# A nanobody against a Bacillaceae DUF2268 protein

The surface this nanobody covers on its target, a DUF2268 domain-containing protein from Bacillaceae, is built from helices and loops. It is rich in aspartate and glutamate, with uncharged side chains scattered among them.

Target sequence: MKVSIAHEYHHSVWTEEYFDPEEPVTVLDNLIFEGKAVMFEKLVYPDYSYIPINRSHILTFWEMIEDDLYKADLERSLEIITGAGNLPYLYGYSEGYKMVESYLNKHPNLTPEEWLGISEDVIFEEGDYLSNY

Starting nanobody: EVQLVESGGGLVQAGGSLRLSCAASGFTSPLPRYYWYRQAPGKEREWVAAIRSRGYTFYADSVKGRFTISRDNSKNTVYLQMNSLKPEDTAVYYCNVKDGPPRVIRESYWGQGTQVTVSS

This is the structural model for those sequences.
Amino acid sequence: MKVSIAHEYHHSVWTEEYFDPEEPVTVLDNLIFEGKAVMFEKLVYPDYSYIPINRSHILTFWEMIEDDLYKADLERSLEIITGAGNLPYLYGYSEGYKMVESYLNKHPNLTPEEWLGISEDVIFEEGDYLSNY
Amino acid sequence: EVQLVESGGGLVQAGGSLRLSCAASGFTSPLPRYYWYRQAPGKEREWVAAIRSRGYTFYADSVKGRFTISRDNSKNTVYLQMNSLKPEDTAVYYCNVKDGPPRVIRESYWGQGTQVTVSS
């Protein structure tokens, strides 16, 4: 319950401060949005997590989604996040978390307030997440 | 300090073309996101086009197929090529850059705007 409340609190704060309804929101944007929420949960409640993080980087799953990353497609985002079809359960939550983690490992002194404000493009590109595939 | 300067506006007949430019300076982000917006008299400002990292582009339905956004990173300049112009495209066009997540309006910077007038 407290972990779920922390996740939803992050969404509420993020949406109010960082949302521009006129902008296109891509699949990559949605993955990193959820990845930031999962990272925040794990920092606030480190002993409790119900979103599994798969430490493997499996190319065949990545290939199912990589061409969609820059599409402004909410339905596809939700499919990837939850792991619809042939994707693993909660695939997009896990990938989004690992994207954020990859960036933060390169920038270990950032506070949550600081990294919440870093754009998805910077997180993904400067975190060098693609090097895992 | 971020500064954005638009140019290239003017008067053109319906069916004509214009190319807008936006020269940008003073960024701190390595991967700024560029947008074009427009505002017609008496209307709210509306989004027109965006260009993201790796050159991905997005367009409002009303301009798709007619307008093309592009950028030249070496000159810190973004362009809007406007073809098949219609009187409804008459507006002040604004360049906008955002230095944070797409859901954060208050971390954005705006130019002064350039007038585009399309006569019938």

All structures and binding effects here are computed, and none has been checked by experiment. Each variant is compared with the template, the best design so far, which stays unless a replacement is stated. Substitutions are always in the binder, and numbering is sequential along each chain.

## The CDR loops and the acidic surface

The first variant combines Pro30Tyr and Pro101Ala, replacing prolines that rest on target Val122 and Gly117, respectively. Predicted binding is weaker. The binder shifts, Tyr30 meets target Glu126, and Ala101 has no lasting partner. Losing either proline contact may be responsible.

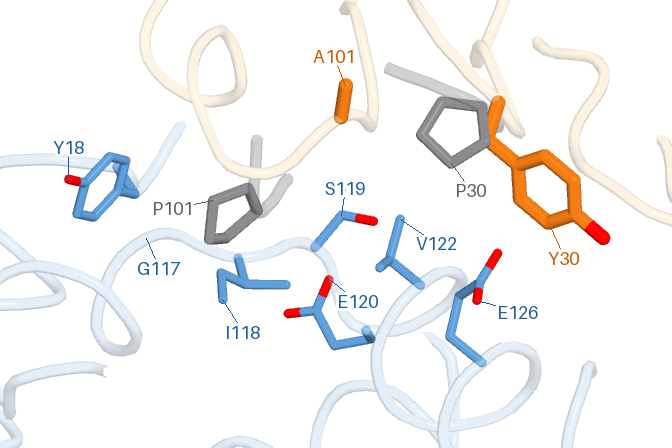
Pro30Tyr and Pro101Ala near target Gly117, Val122 and Glu126, with old side chains gray, new ones orange and target residues blue. In every panel, a dashed line is a polar contact in that particular model; the text goes by what most predictions agree on, which may be fewer bonds.

Arg33Leu removes salt bridges to target Glu120 and Asp121, while Pro101Leu changes the contact with target Gly117. Computed binding goes down sharply. No reliable pose emerges. Leucine cannot pair with acids, a plausible cost, though the substitutions are not tested separately.

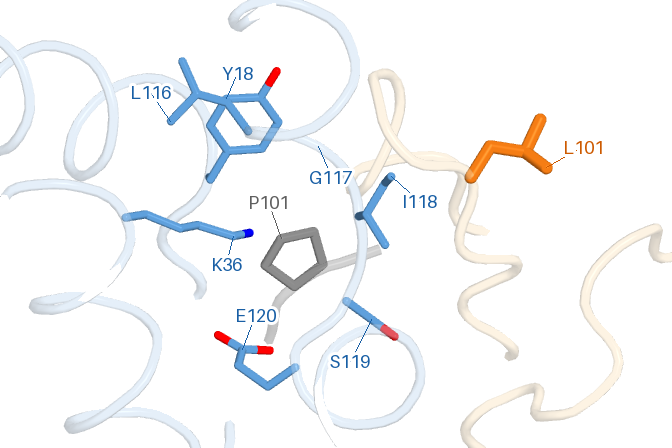
Pro101Leu, overlaid on the template's pose, near target Tyr18 and Gly117.

In CDR2, Arg54Leu and Tyr56His replace two residues lying against target Tyr70, with the arginine also reaching target Glu125. Predicted affinity decreases greatly. The binder's placement becomes uncertain, perhaps because both supports for that target ring change at once.

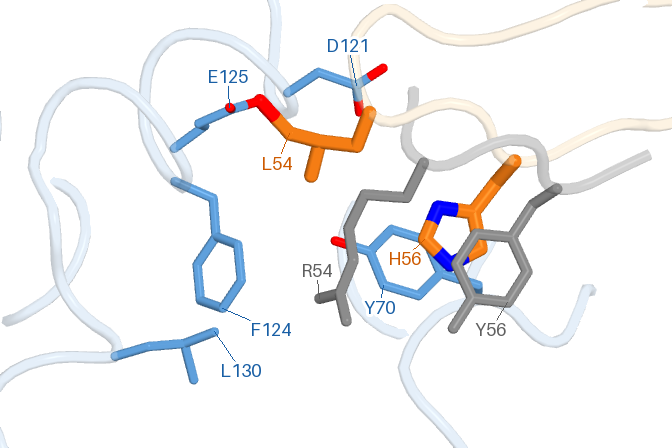
Arg54Leu and Tyr56His near target Tyr70 and Glu125.

Leu31Ile reshapes a side chain nestled against target Asp121, Val122 and Glu125, and Glu107His changes one with no stable contact. The pair is predicted to be very harmful. Isoleucine's branch near the backbone may fit poorly, but there is no dependable pose to check.

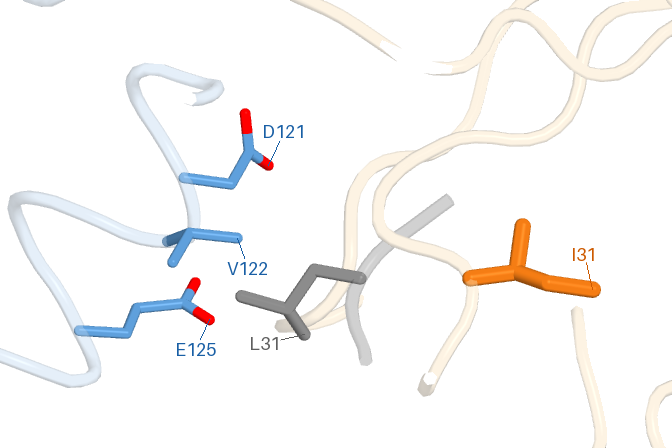
Leu31Ile beside target Asp121, Val122 and Glu125.

Ser29Tyr, Leu31Glu, Ser53Asp and Tyr56Arg come together. In the template, Ser29 grazes target Val122, Leu31 lies along the same helix, Ser53 meets target Asp121 and Tyr56 meets target Tyr70. Predicted binding is about unchanged. In a shifted pose, binder Arg56 and Arg45 form salt bridges with target Glu125 and Glu22, and binder Asp53 hydrogen-bonds to target Ser119. These gains may offset the contacts lost at position 31 and repulsion between the new aspartate and target Asp121.

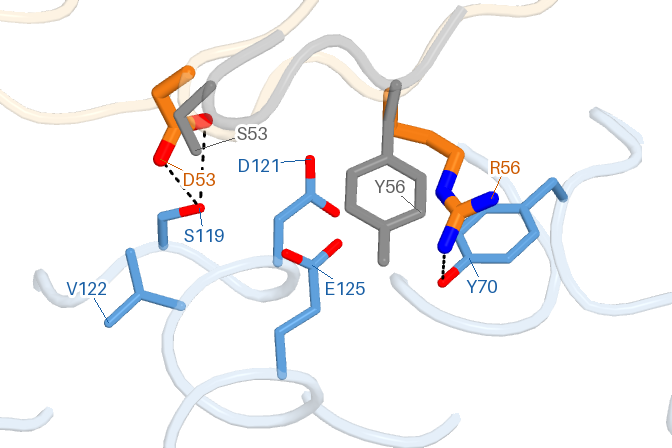
Ser53Asp and Tyr56Arg near target Tyr70, Asp121 and Glu125, with the template overlaid on the new pose.

Tyr35Lys replaces a ring that touches and hydrogen-bonds to target Glu23, and Pro102Arg replaces a residue with no regular partner. Computed binding goes down. The binder moves and Lys35 pairs with target Asp20, while Arg102 stays free. The salt bridge seems not to repay the loss of the ring.

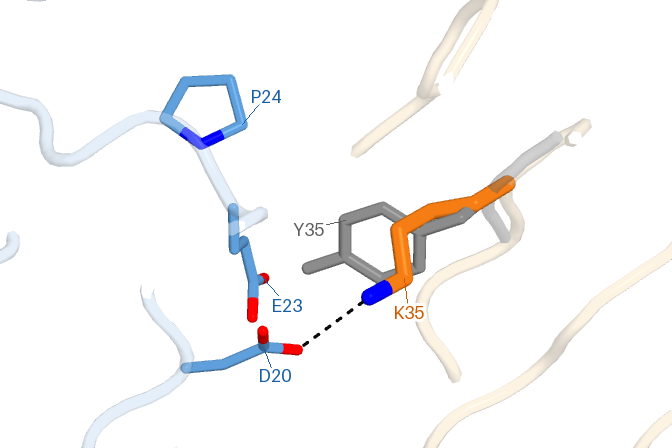
Tyr35Lys near target Asp20, Glu23 and Pro24.

Tyr35Val, Ser53Glu and Tyr56Trp alter contacts with target Glu23, Asp121 and Tyr70, respectively, and Val104Ser alters an unengaged position. Predicted binding is much weaker. No convincing pose is found. Ring loss at 35 and charge repulsion at 53 are both possible causes.

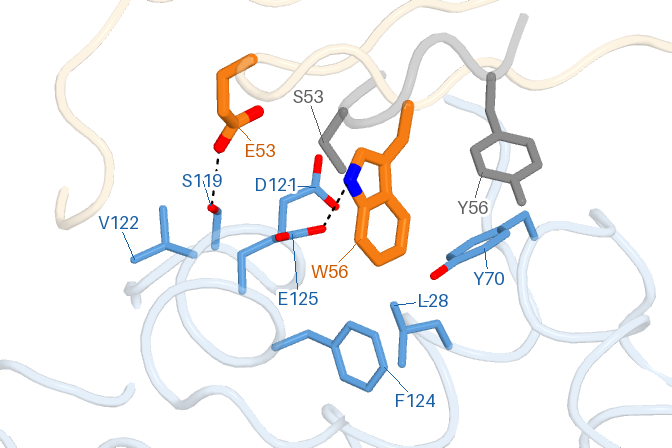
Tyr56Trp and Ser53Glu near target Tyr70 and Asp121.

Ala50Val enlarges a residue that just reaches target Pro24, alongside Pro102Arg at the free proline. The combination is predicted to be harmless, but no improvement. Val50 brushes target Glu23, Arg102 lies against target Gly117, and binder Trp47 gains a backbone hydrogen bond with target Glu22. These contacts apparently add little overall.

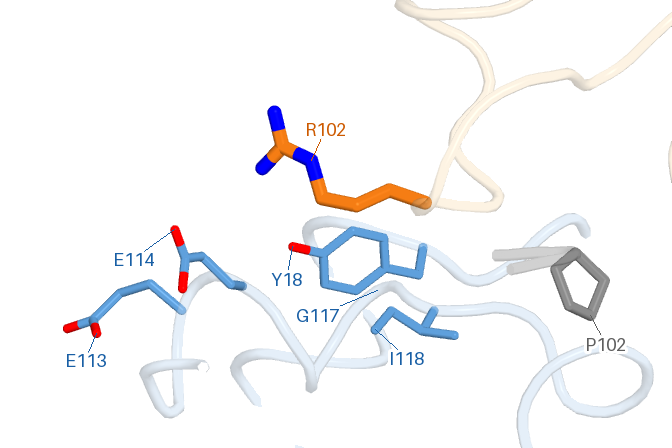
Pro102Arg near target Glu114 and Gly117, with the template overlaid on the new pose.

Within CDR3, Pro101Lys and Arg103Gly replace a proline on target Gly117 and an arginine skimming target Phe33. Predicted affinity decreases steeply. The binder cannot be placed with confidence, possibly because both changes loosen the loop.

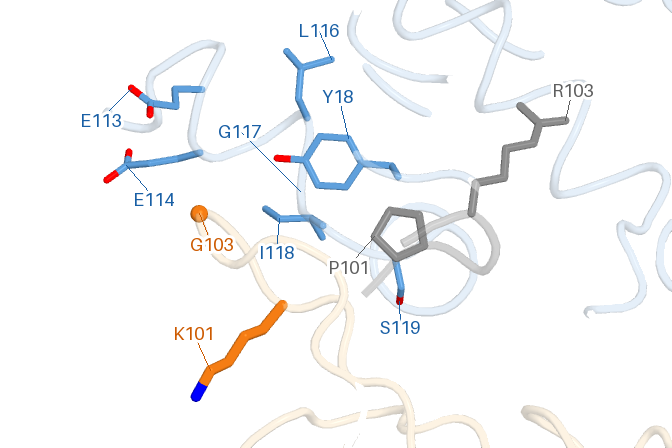
Arg103Gly and Pro101Lys, overlaid on the template's pose, near target Glu114 and Gly117.

Pro30Asn and Leu31Met change two neighbors of target Val122. They come with Gly100Arg, at a position without steady contact, and Arg103Tyr, at the light contact with target Phe33. Computed binding goes far down. With no trustworthy pose, contacts cannot explain the loss.

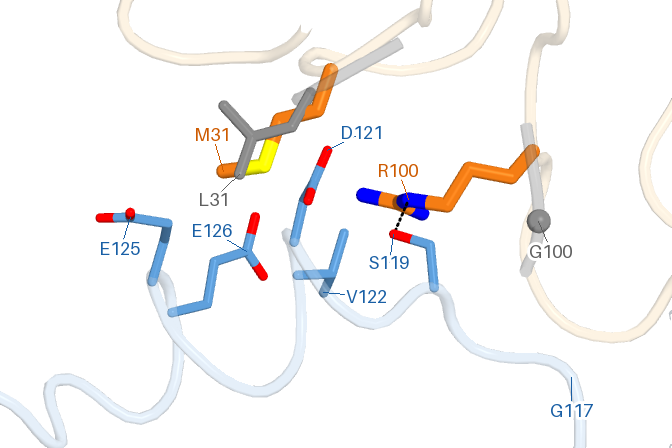
Leu31Met and Gly100Arg near target Gly117, Val122 and Glu125.

## Around the target's Glu17 to Thr26 stretch

Arg52Phe gives up salt bridges to target Asp29 and Asp121, and Val104Lys changes a residue without a stable partner. Predicted binding is stronger, and both substitutions enter the template. The binder shifts so that Phe52 rests against target Pro24 and Thr26, while Lys104 only grazes target Glu17 and binder Arg33 loses its bridge to target Glu120. Covering an uncharged patch may be worth more than ion pairs that compete with water, although the phenylalanine's share is not isolated.

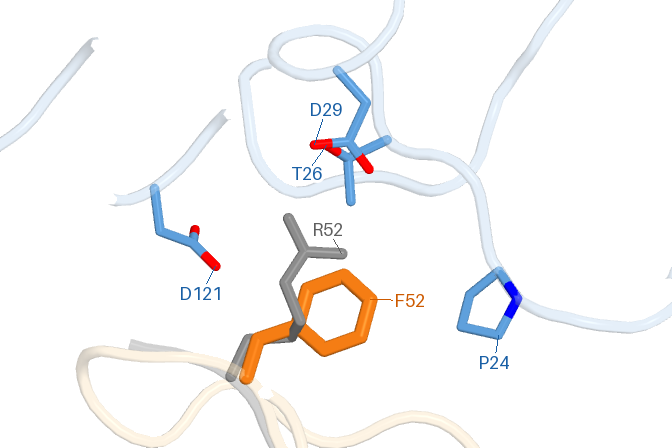
Arg52Phe among target Pro24, Thr26, Asp29 and Asp121.

Tyr35Arg replaces the ring against target Glu23, paired with Pro102Arg at the still unengaged proline. Predicted affinity decreases greatly. Arg35 forms a salt bridge with target Glu23, but the pose moves and binder Pro30 and Leu31 lose hold of target Val122. A local charge match seems to cost packing elsewhere.

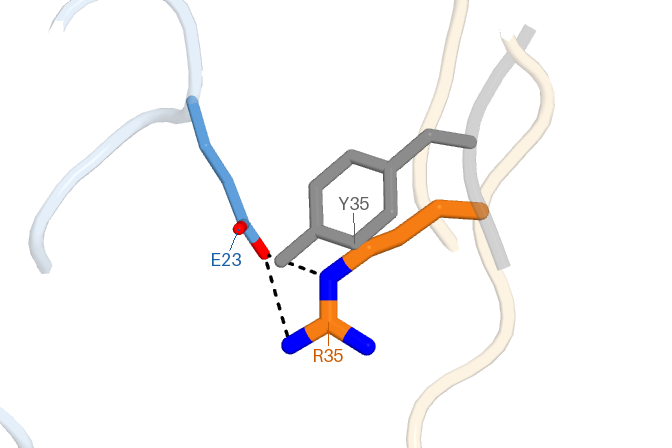
Tyr35Arg beside target Glu23.

Pro30Asn changes the contact with target Val122. Its companion, Ile105Asn, replaces a residue that leans on target Phe19 and shares a backbone hydrogen bond with target Glu17. Together they are predicted to be very harmful. The pose is unresolved, and polar asparagine may be a poor substitute at either nonpolar contact.

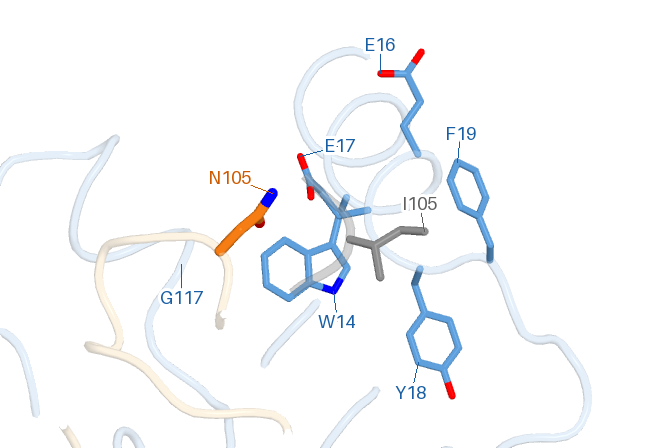
Ile105Asn, overlaid on the template's pose, near target Glu17 and Phe19.

Ala50Glu alone replaces a methyl group now seated against target Pro24. Predicted binding is far weaker. No reliable pose remains, probably because glutamate brings bulk and negative charge close to target Glu23. Uncharged valine appears tolerated on the earlier template.

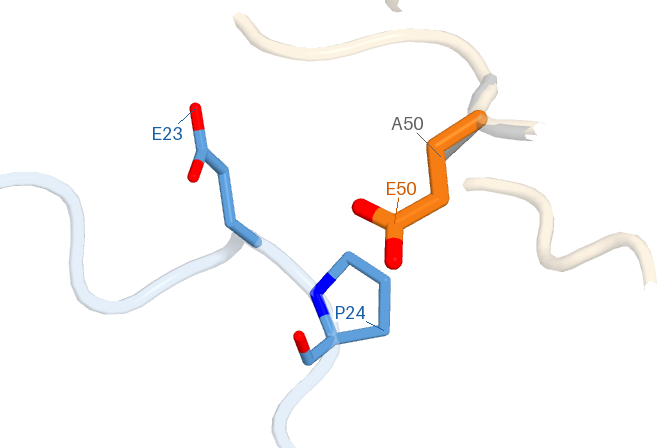
Ala50Glu, overlaid on the template's pose, beside target Glu23 and Pro24.

## The target's Asp121 helix and Tyr70 loop

Leu31Tyr puts a ring where leucine contacts target Asp121, Val122 and Glu125. Computed binding goes up, and Tyr31 joins the template. It keeps those partners and also reaches target Glu126, with packing and a hydrogen bond. That longer reach likely explains the gain. Elsewhere, binder Arg54 gains a hydrogen bond to target Tyr70, and binder Ser53 leaves target Asp121.

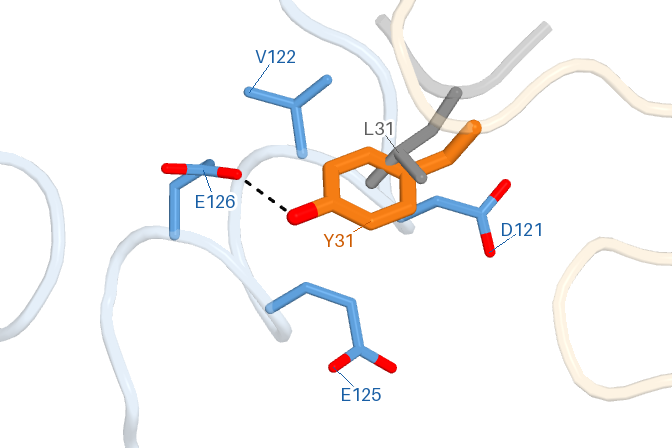
Leu31Tyr against target Asp121, Val122, Glu125 and Glu126.

Arg54His, Phe58Tyr, Pro101Ile and Arg103Gly are made together. Beforehand, Arg54 bonds to target Tyr70 and Glu125, Phe58 covers target Pro24, Thr26 and Ala72, and Pro101 and Arg103 brush target Gly117 and Glu17. Predicted affinity increases, so all four are carried forward.

In the shifted pose, Tyr58 keeps the ring's contacts and adds a hydrogen bond to the backbone of target Tyr70. His54 stays against that tyrosine, and Ile101 grazes target Val122. Binder Gly103 and Arg106 make backbone hydrogen bonds with target Tyr103 and Gly117, while binder Pro102 and Ile105 settle on target Glu126 and Glu114. The added hydroxyl and the repositioned CDR3 may both contribute.

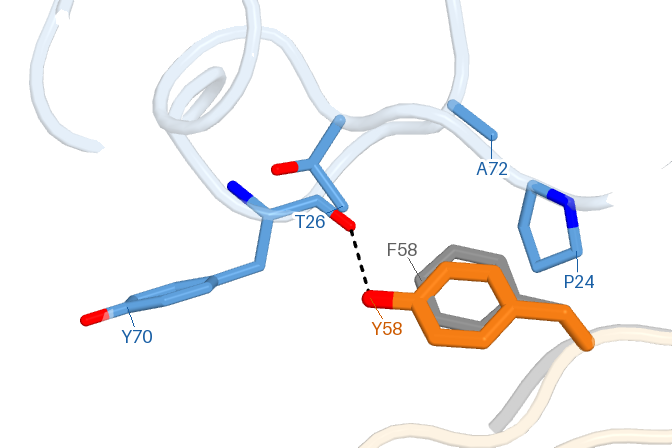
Phe58Tyr near target Pro24, Thr26, Tyr70 and Ala72.

Tyr31His changes the ring spanning target Asp121, Val122, Glu125 and Glu126. Predicted binding is weaker. Histidine retains these contacts, including the hydrogen bond, but binder Pro102, Gly103 and Ile105 lose their newly gained ones. The larger ring may help support this CDR3 arrangement.

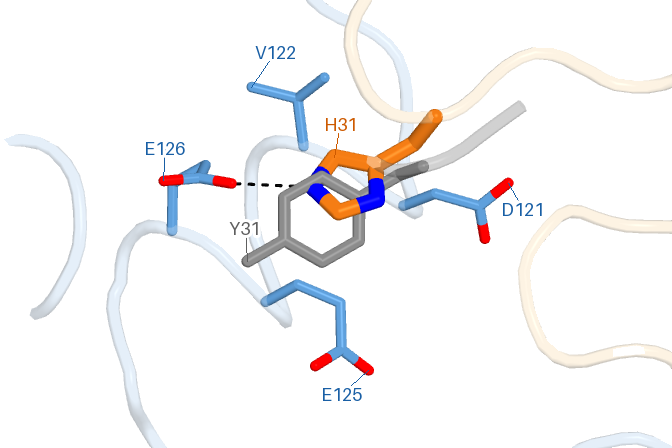
Tyr31His against target Asp121, Val122, Glu125 and Glu126.

## The whole interface

The best design carries Leu31Tyr, Arg52Phe, Arg54His, Phe58Tyr, Pro101Ile, Arg103Gly and Val104Lys. Its predicted binding is far stronger than the starting nanobody's, and its interface is modeled with confidence.

Final sequence: EVQLVESGGGLVQAGGSLRLSCAASGFTSPYPRYYWYRQAPGKEREWVAAIFSHGYTYYADSVKGRFTISRDNSKNTVYLQMNSLKPEDTAVYYCNVKDGIPGKIRESYWGQGTQVTVSS

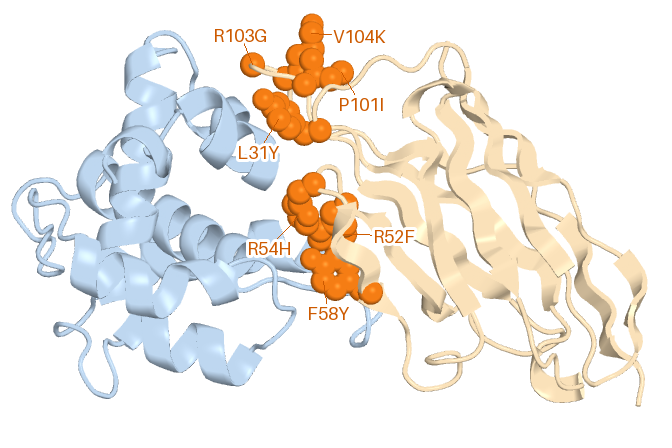
The final complex, with the target pale blue, the binder pale orange and side chains that differ from the start as orange spheres.

Acidic as this target is, the predictions favor a binder face rich in aromatic rings. Tyrosine at 31, along the target helix, has the clearest support because it is tested alone. Phe52 and Tyr58, each introduced with other changes, cover target Pro24 and Thr26. Binder His54 and Tyr56 contact target Tyr70, while binder Tyr35, Tyr37 and Trp47 gather around target Glu23.

Positive charge is favored at particular sites: binder Arg33 pairs with target Asp29 and Asp121, binder Lys98 with target Glu23, and binder Arg106 with target Glu120. The predictions also favor a small, uncharged residue at 50 and a CDR3 that combines backbone hydrogen bonds with nonpolar contacts at 102 and 105. They disfavor glutamate at 50 and histidine in place of Tyr31. Combined substitutions further caution against replacing binder Pro30 or Arg33, or trading the Tyr35 ring for a positive charge simply because an acid lies nearby.